# Design review of an antibody Fv against a MarR family transcriptional regulator

Target, a MarR family transcriptional regulator: MNKPIGYWIKRLDAALEAQLDATLSRIKLTRRQWHALGALSEGAMLPDQLEDILQPLWGGDTKLRERELAALVGRGLITMIDHRLALSEHGRDTYHQAQRLVEDAREDLSMGIGIDEYAMALSVLERMSLNAERLTR

Starting Fv: VH: QVQLVQSGAEVKKPGASVKVSCKASGYSFTEDTLSWVRQAPGQGLEWMGWIFALFGVTNYAQKLQGRVTMTTDTSTSTAYMELRSLRSDDTAVYYCARIPNGGKDDNGLWGRGTLVTVSS VL: DIQMTQSPSSVSASVGDRVTITCRASQGIDKLLAWYQQKPGKAPKLLIYAGDRLESGVPSRFSGSGSGTDFTLTISSLQPEDFATYYCQQYDDMKHTFGGGTKVEIK

Structure prediction before any mutation:
């Protein structure tokens, strides 16, 4: 019996999230912390500006957000300068280390999959997403 | 110019509580993360916990969990450390200090310490 | 909690000597380690942060090295004012533990 595409989408999504969490845990980062470092890699910003960027990713749990950001400050990975949150030098180094680890893990994901196969899969998923969005308008 | 000014020495009996204050001046207190560190006579430094003043988020040493509370009052730029159910081995000098950080000119800011003596 | 093992616990040295103090973390702490100097009756003074970054106003005879689990503080030529107790502290995780200290004494 063939599984439908939704089965594989859910299965792959769960596996990717678990892989990301496991990868980031090797350098003591949560996924939320990685999102925050990523946003701040683009430049220092006011806490409210960072909130606006991260809220779609984190949802509305303000206490969790504050705890995650305070943990990054407590580790010296982000700091406050002139009322703005910014990566410290170590924070930028840690973010780059995380990027390398995540990239390495993604290369393993595509083992045995040709570049044309991957490109076709991306095209199919994008087109199905657009079709599904039209159906739910 | 930038300094942390701590409250004076205290003598307490076992079972009591103590609340040590640490007043920050010359900088933005709400942007700071402060550690509390204690040192028993003739002993090394023991980290007690930190507080990030912006959010009031705390983290405590495991052995002190349940006995310690760290708070801030932003209107007076003052941090507080309260230690409850005092025992004789809580006799120590209690310091407040800025955490190590590469982004500020005075990364090594420490209060002068507050001696707390617990004796029957 | 990350344990910090500092050695030696004490060292006797003469003015002009090179002094080396080590700290070992029970797990990797990247470069997130500080070194402090403390004289009797005084608060600790930050010397080194981020493993090897010299704090402003600290003499260049002090240097830090290491990453991961093994860290070293070096005083290249000991001065009379350097007789003190030295501590390391990690701040890589939420709990900022100290080493046990190293007392540097006059021989």
């Amino acid at each position: 019996m063939n599984k439908p595409i939704g089965y594989w989408i859910k299965r792959l999504d769960a596996a990717l999230e678990a892989q990301l969490d496991a990868t980031l845990s090797r350098i003591k980062l949560t996924r939320r912390q990685w999102h925050a470092l990523g946003a701040l890699s683009e430049g220092a910003m006011l806490p409210d500006q960072l909130e606006d960027i991260l809220q779609p990713l984190w949802g509305g749990d303000t206490k969790l957000r504050e705890r995650e950001l305070a943990a990054l400050v407590g580790r010296g990975l982000i700091t406050m300068i002139d009322h703005r949150l910014a990566l410290s030098e170590h924070g930028r180094d840690t973010y780059h280390q995380a990027q390398r680890l995540v990239e390495d893990a993604r290369e393993d994901l595509s083992m045995g999959i040709g570049i044309d196969e991957y490109a076709m899969a991306l095209s199919v998923l994008e087109r199905m997403s657009l079709n599904a969005e039209r159906l739910t308008r | 110019q930038v300094q942390l000014v701590q409250s004076g020495a205290e003598v307490k009996k076992p079972g009591a509580s103590v609340k040590v204050s640490c007043k920050a001046s010359g900088y933005s207190f709400t942007e700071d993360t402060l550690s509390w560190v204690r040192q028993a006579p003739g002993q090394g430094l023991e980290w007690m916990g930190w507080i990030f003043a912006l959010f009031g988020v705390t983290n405590y040493a495991q052995k002190l969990q349940g006995r310690v509370t760290m708070t801030t009052d932003t209107s007076t730029s003052t941090a507080y450390m309260e230690l409850r159910s005092l025992r004789s081995d809580d006799t120590a000098v209690y310091y407040c200090a800025r955490i190590p950080n590469g982004g500020k000119d005075d990364n090594g800011l420490w209060g002068r310490g507050t001696l707390v003596t617990v004796s029957s | 909690d990350i344990q910090m093992t500092q050695s030696p616990s004490s060292v006797s040295a003469s003015v002009g000597d090179r002094v080396t103090i080590t700290c070992r973390a029970s797990q990797g702490i990247d470069k997130l380690l500080a070194w402090y100097q403390q004289k009797p009756g005084k608060a600790p003074k930050l010397l080194i942060y981020a493993g090897d970054r010299l704090e402003s106003g600290v003499p260049s005879r002090f240097s830090g090295s290491g990453s991961g689990t093994d860290f070293t503080l070096t005083i290249s030529s000991l001065q009379p004012e350097d007789f003190a107790t030295y501590y390391c502290q990690q701040y890589d995780d939420m709990k900022h533990t100290f080493g046990g200290g190293t007392k540097v004494e006059i021989k």

The site was largely helical. Heavy-chain CDR-H2 covered the target helix from Glu66 to Gly74, and CDR-H1 reached Met80 and His83. Light-chain CDR-L3 met a basic patch formed by Lys28 and Arg75. Numbering is sequential along each chain, and residues without a heavy-chain or light-chain label belong to the target. None of these binders was made or assayed; all structures and outcomes are predictions.

Mutant 1 combined heavy-chain Val57→Asn/light-chain Asp92→Lys. The valine had rested against Glu66, Arg67 and Ala70, while the aspartate formed salt bridges with Lys28 and Arg75. The mutant scored below the starting design. The asparagine kept only Ala70, and both bridges disappeared. A lysine facing a basic patch was probably unfavorable, although neither substitution was tried alone.

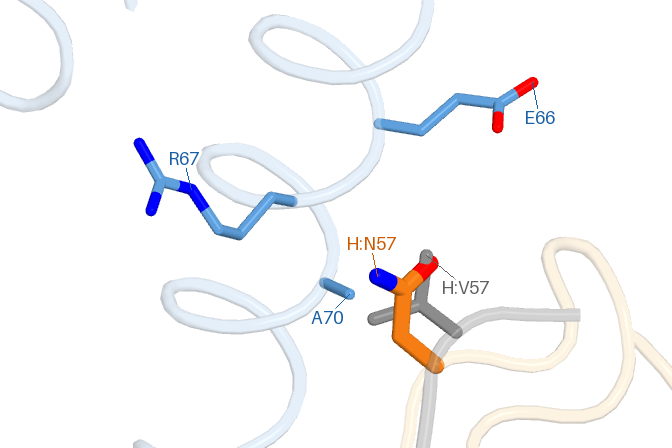
Heavy-chain Val57→Asn, with the old side chain gray, the new one orange, and target Glu66, Arg67 and Ala70 blue. Only one of the repeated predictions is pictured each time, with dashes for its possible hydrogen bonds; some don't hold up in repeat predictions, and the text doesn't count them.

Mutant 2 carried heavy-chain Glu31→Tyr, replacing a residue that contacted Met80 and hydrogen-bonded to the side chain and backbone of His83. Predicted affinity decreased. The tyrosine retained Met80 but made neither hydrogen bond, suggesting that aromatic bulk did not make up for the carboxylate's polar contacts.

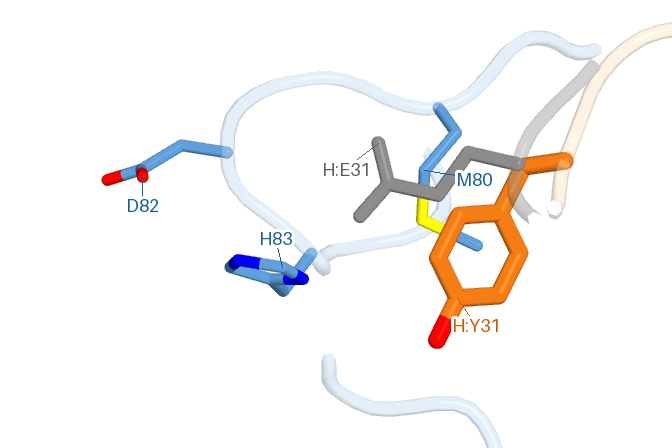
Heavy-chain Glu31→Tyr beside Met80, Asp82 and His83.

Mutant 3, heavy-chain Glu31→Asp/light-chain Asp92→Tyr, changed both the partner of Met80 and His83 and the acid bridging Lys28 and Arg75. It scored far below the starting design. The complex could not be modelled reliably, so there were no contacts to explain the drop.

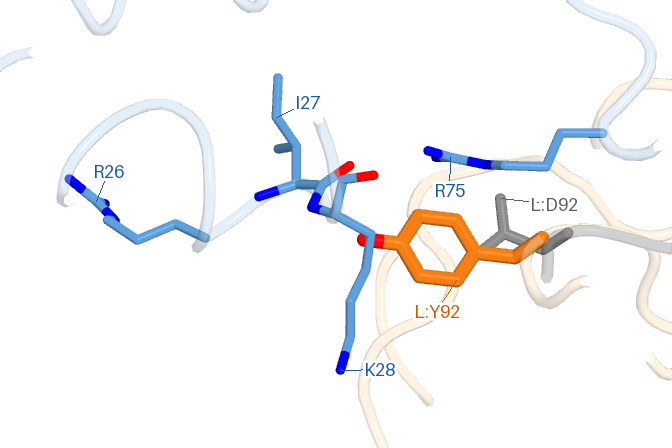
Light-chain Asp92→Tyr with Arg26, Ile27, Lys28 and Arg75.

Mutant 4 introduced heavy-chain Phe55→Asn/light-chain Asp92→Tyr, removing a ring that lay against Glu66 and Leu69 along with the same bridging acid. It was predicted to bind much more weakly. No dependable binding mode emerged, and either substitution could have been responsible.

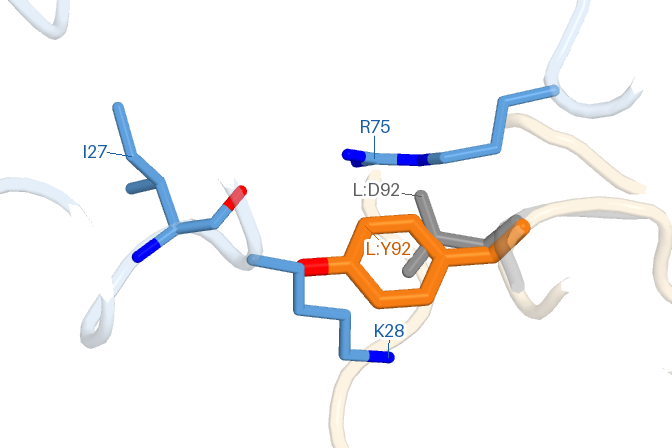
Light-chain Asp92→Tyr near Lys28 and Arg75, overlaid on the earlier design's pose.

Mutant 5 made the CDR-H3 substitution heavy-chain Gly103→Ala, where the glycine had only grazed Ile81. Predicted affinity increased, and this became the best design so far. The alanine contacted Gly76 and Thr79 and formed a backbone-to-backbone hydrogen bond with Gly76. The pose also shifted, bringing heavy-chain Leu54 onto Pro47 and giving the heavy-chain Phe55 backbone a hydrogen bond to Arg65, while some helix contacts were lost. The methyl group may have filled a small gap and steadied the loop.

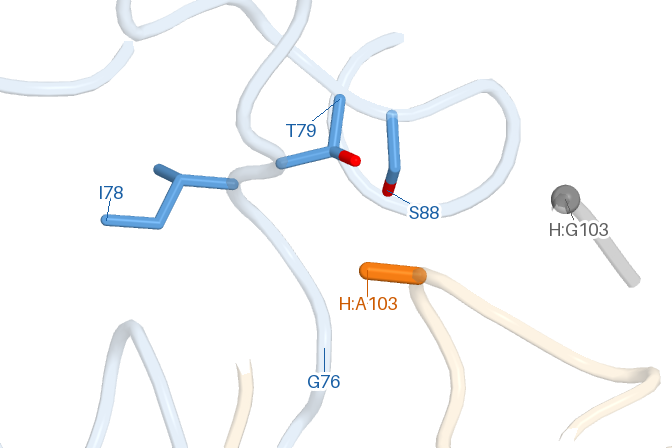
Heavy-chain Gly103→Ala near Gly76 and Thr79, with the old binder overlaid on the new pose.

Mutant 6 added heavy-chain Glu31→Ile to that design, in which the glutamate still touched Met80 and hydrogen-bonded to His83. The substitution was expected to reduce affinity greatly. It yielded no reliable complex, though isoleucine, like the earlier tyrosine, lacks the carboxylate that had engaged His83.

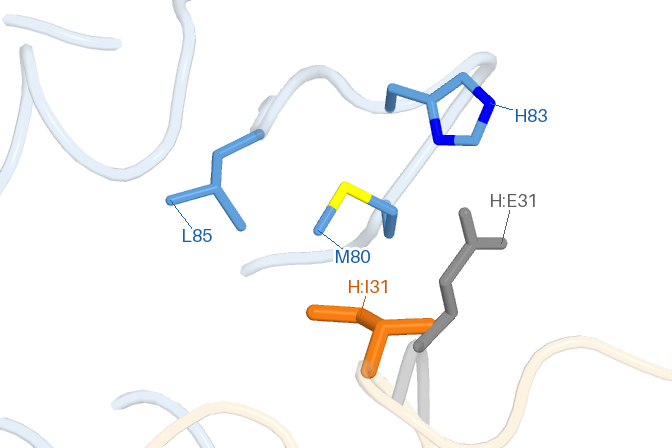
Heavy-chain Glu31→Ile near Met80, His83 and Leu85, overlaid on the earlier design's pose.

Mutant 7 carried heavy-chain Phe55→Leu/light-chain Met94→Glu. In the shifted pose, the phenylalanine contacted Glu51, Leu69, Val73 and Leu85, and the methionine lay over Ala70 and Ala71. The pair scored above the best design so far and was kept. The leucine retained Leu85 and the backbone bond to Arg65, while the new glutamate made only glancing contacts. Heavy-chain Thr58 gained hydrogen bonds to Glu66, although heavy-chain Glu31 lost its bond to His83. A smaller hydrophobic residue may have let CDR-H2 settle against the helix, but the gain belongs to the pair.

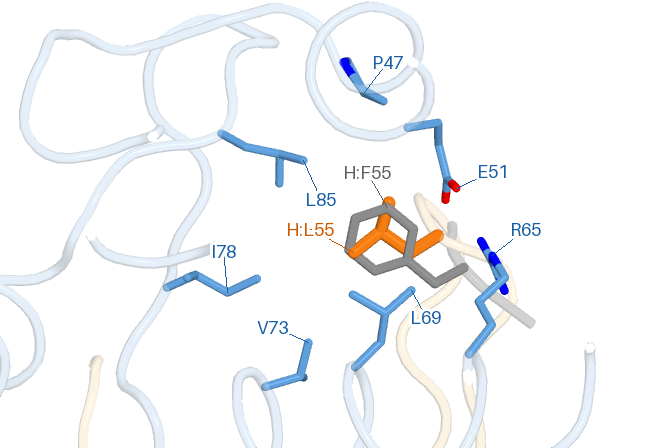
Heavy-chain Phe55→Leu among Glu51, Arg65, Leu69, Val73 and Leu85.

Mutant 8, heavy-chain Phe52→Met/heavy-chain Leu55→Gln, replaced a ring touching Val73 and Leu85 and a leucine that also touched Leu85. Predicted affinity decreased sharply. The Fv could not be placed with confidence; losing a ring and adding a polar amide plausibly disrupted this hydrophobic cluster.

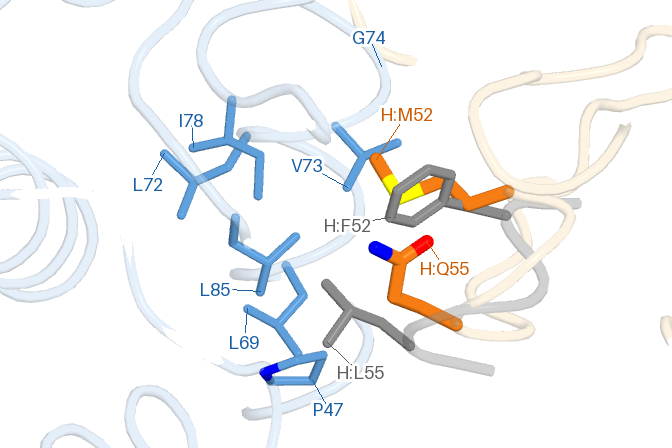
Heavy-chain Phe52→Met/heavy-chain Leu55→Gln near Leu69, Val73 and Leu85, overlaid on the earlier design's pose.

Mutant 9 introduced heavy-chain Gly56→His at a position in marginal contact with Glu66. It scored about level with the best design so far and was not kept. The histidine merely brushed Arg65 and Glu66, apparently too peripheral to matter.

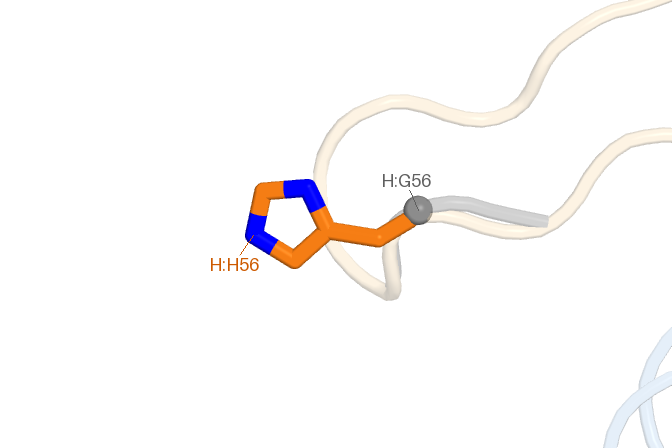
Heavy-chain Gly56→His, with no target residue close enough to draw.

Mutant 10 carried light-chain Asp92→Tyr alone. By now the aspartate bridged only to Lys28. Predicted affinity was essentially unchanged, and the aspartate stayed. The tyrosine lay against Lys28, and light-chain Glu94 gained contact with Ala71, perhaps offsetting the lost bridge. Because the background and pose had changed, this tolerance does not settle the tyrosine's role in mutants 3 and 4.

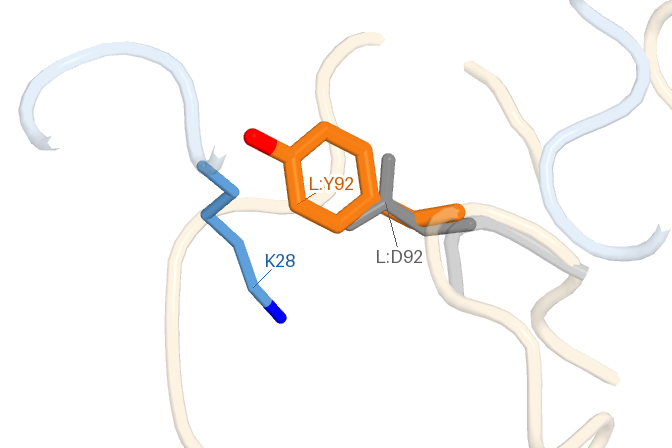
Light-chain Asp92→Tyr beside Lys28.

Mutant 11, heavy-chain Gly102→Ile, altered a residue that skimmed Arg75, Gly76, Ser88 and His90. It was predicted to bind far more weakly. The isoleucine kept only a faint contact with His90. Such light contacts hardly explain the drop; the loop may need glycine's small size or backbone freedom.

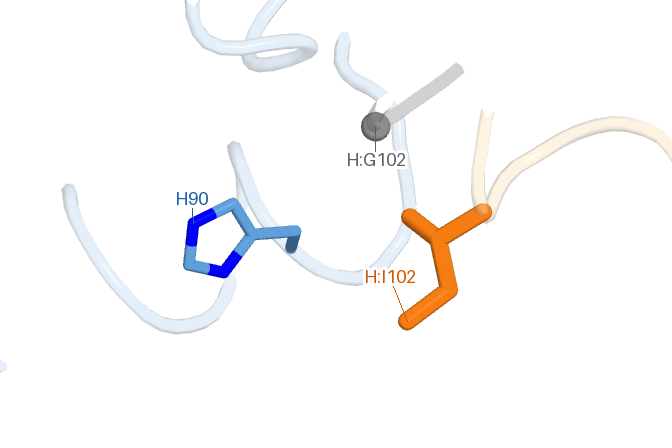
Heavy-chain Gly102→Ile near His90, with the old binder overlaid on the new pose.

Mutant 12 made the substitution heavy-chain Gly56→Ala, again at the glycine bordering Glu66. Predicted affinity held steady, and the glycine was retained. Like histidine, alanine scarcely reached Arg65 and Glu66, consistent with a tolerant edge position.

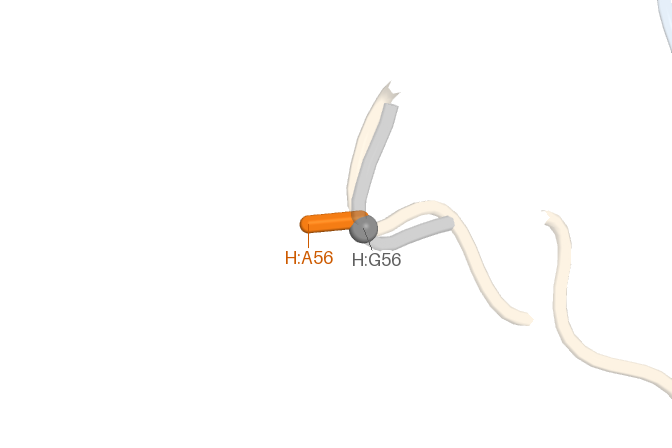
Heavy-chain Gly56→Ala, with no target residue near enough to show.

Mutant 13 carried heavy-chain Phe52→Val, removing the ring that sat against Val73 and Leu85. It scored far below the best design so far. The valine touched Ala70 and Val73 but not Leu85, and the hydrogen bonds from heavy-chain Leu55 to Arg65 and heavy-chain Thr58 to Glu66 vanished. The ring probably both covered the hydrophobic surface and positioned the rest of CDR-H2, which would also fit mutant 8.

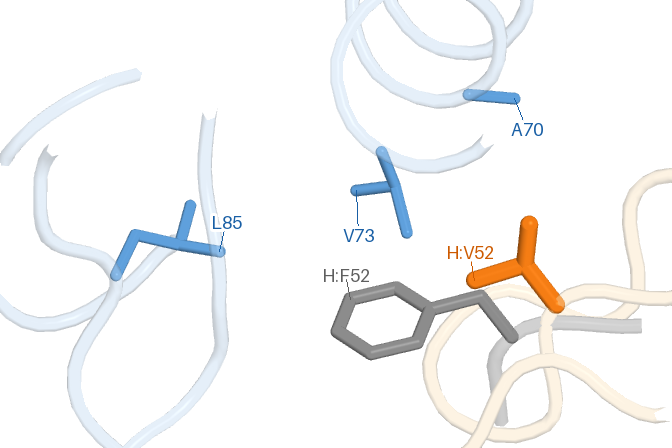
Heavy-chain Phe52→Val with Ala70, Val73 and Leu85.

Mutant 14 introduced heavy-chain Ala103→Gln, where the alanine nestled against Gly76 and bonded to its backbone. The change was expected to reduce affinity. The glutamine touched and hydrogen-bonded to Thr79 but gave up Gly76. Together with the glycine result, this suggested that a small side chain best supported the close backbone approach.

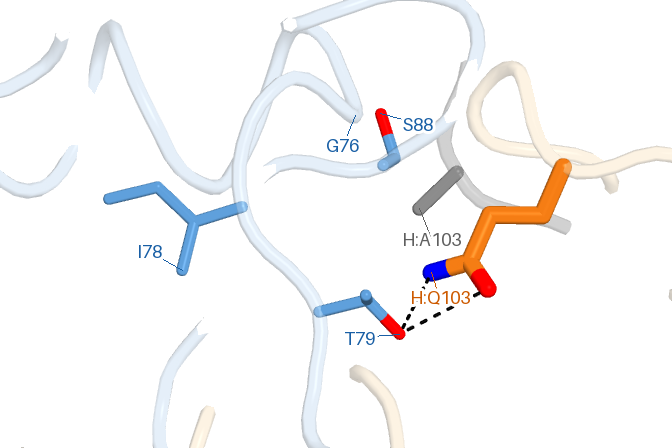
Heavy-chain Ala103→Gln with Gly76, Ile78, Thr79 and Ser88.

Mutant 15 combined heavy-chain Thr33→Leu/light-chain Asp92→Glu. The threonine had hardly reached Val73, and the aspartate bridged to Lys28. The mutant was predicted to bind more tightly, and both substitutions were carried forward. The leucine pressed against Val73, which heavy-chain Trp50 no longer touched. The glutamate bridged to both Lys28 and Arg75, and light-chain Gln27 gained a hydrogen bond to Lys28. Longer side chains with matching chemistry may have helped at either position, but their shares were not separated.

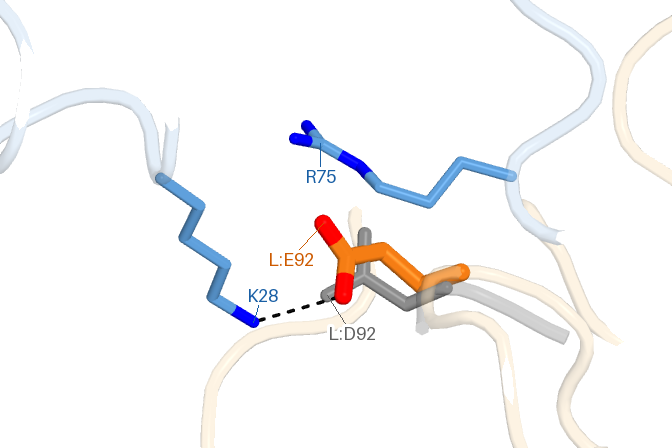
Light-chain Asp92→Glu with Lys28 and Arg75.

Mutant 16 carried heavy-chain Gly56→Ser/heavy-chain Lys104→Glu. The glycine had no consistent target contact, and the lysine only brushed Thr79 and Met80. Predicted affinity decreased steeply, and no trustworthy complex was obtained. Earlier tolerance at heavy-chain position 56 casts suspicion on the charge reversal, but it was not isolated.

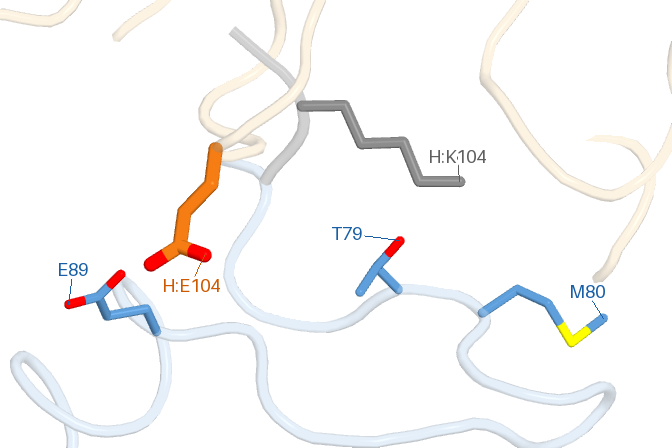
Heavy-chain Lys104→Glu near Thr79, Met80 and Glu89, overlaid on the earlier design's pose.

The best design overall was mutant 15, which scored far above the start and had a confidently predicted interface. It carried heavy-chain Thr33→Leu/Phe55→Leu/Gly103→Ala and light-chain Asp92→Glu/Met94→Glu.

Final Fv: VH: QVQLVQSGAEVKKPGASVKVSCKASGYSFTEDLLSWVRQAPGQGLEWMGWIFALLGVTNYAQKLQGRVTMTTDTSTSTAYMELRSLRSDDTAVYYCARIPNGAKDDNGLWGRGTLVTVSS VL: DIQMTQSPSSVSASVGDRVTITCRASQGIDKLLAWYQQKPGKAPKLLIYAGDRLESGVPSRFSGSGSGTDFTLTISSLQPEDFATYYCQQYEDEKHTFGGGTKVEIK

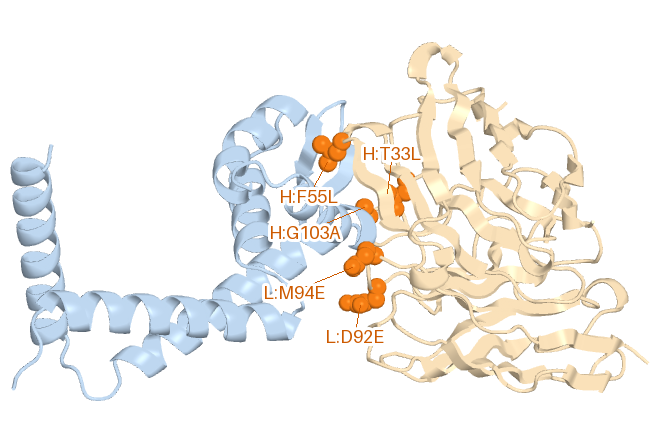
The whole final complex, with the target pale blue, the binder pale orange and side chains that differ from the start as orange spheres.

The predictions favor hydrophobic coverage of the target helix and the neighboring Pro47, Met80 and Leu85. Heavy-chain Leu33 and Phe52 covered Val73, heavy-chain Trp50 and Val57 covered Ala70, and heavy-chain Leu54 and Leu55 reached Leu85. Hydrogen bonds to Arg65, Glu66 and Gly74 bordered this patch, supplied respectively by the heavy-chain Leu55 backbone, heavy-chain Thr58 and light-chain His96. Single substitutions support an aromatic ring at heavy-chain position 52, glycine at 102 and alanine at 103. They also support glutamate at heavy-chain position 31, although it was not among the final contacts. At light-chain position 92, glutamate suited Lys28 and Arg75, but that evidence came from a pair, and tyrosine was tolerated in one background.

The predictions argue against bulk at heavy-chain positions 102 and 103 and against shrinking position 52, and they showed no gain at 56. Less certainly, since these came only in pairs, they disfavor polar side chains at heavy-chain position 55, an acid at heavy-chain position 104 and a positive charge facing the target's basic patch.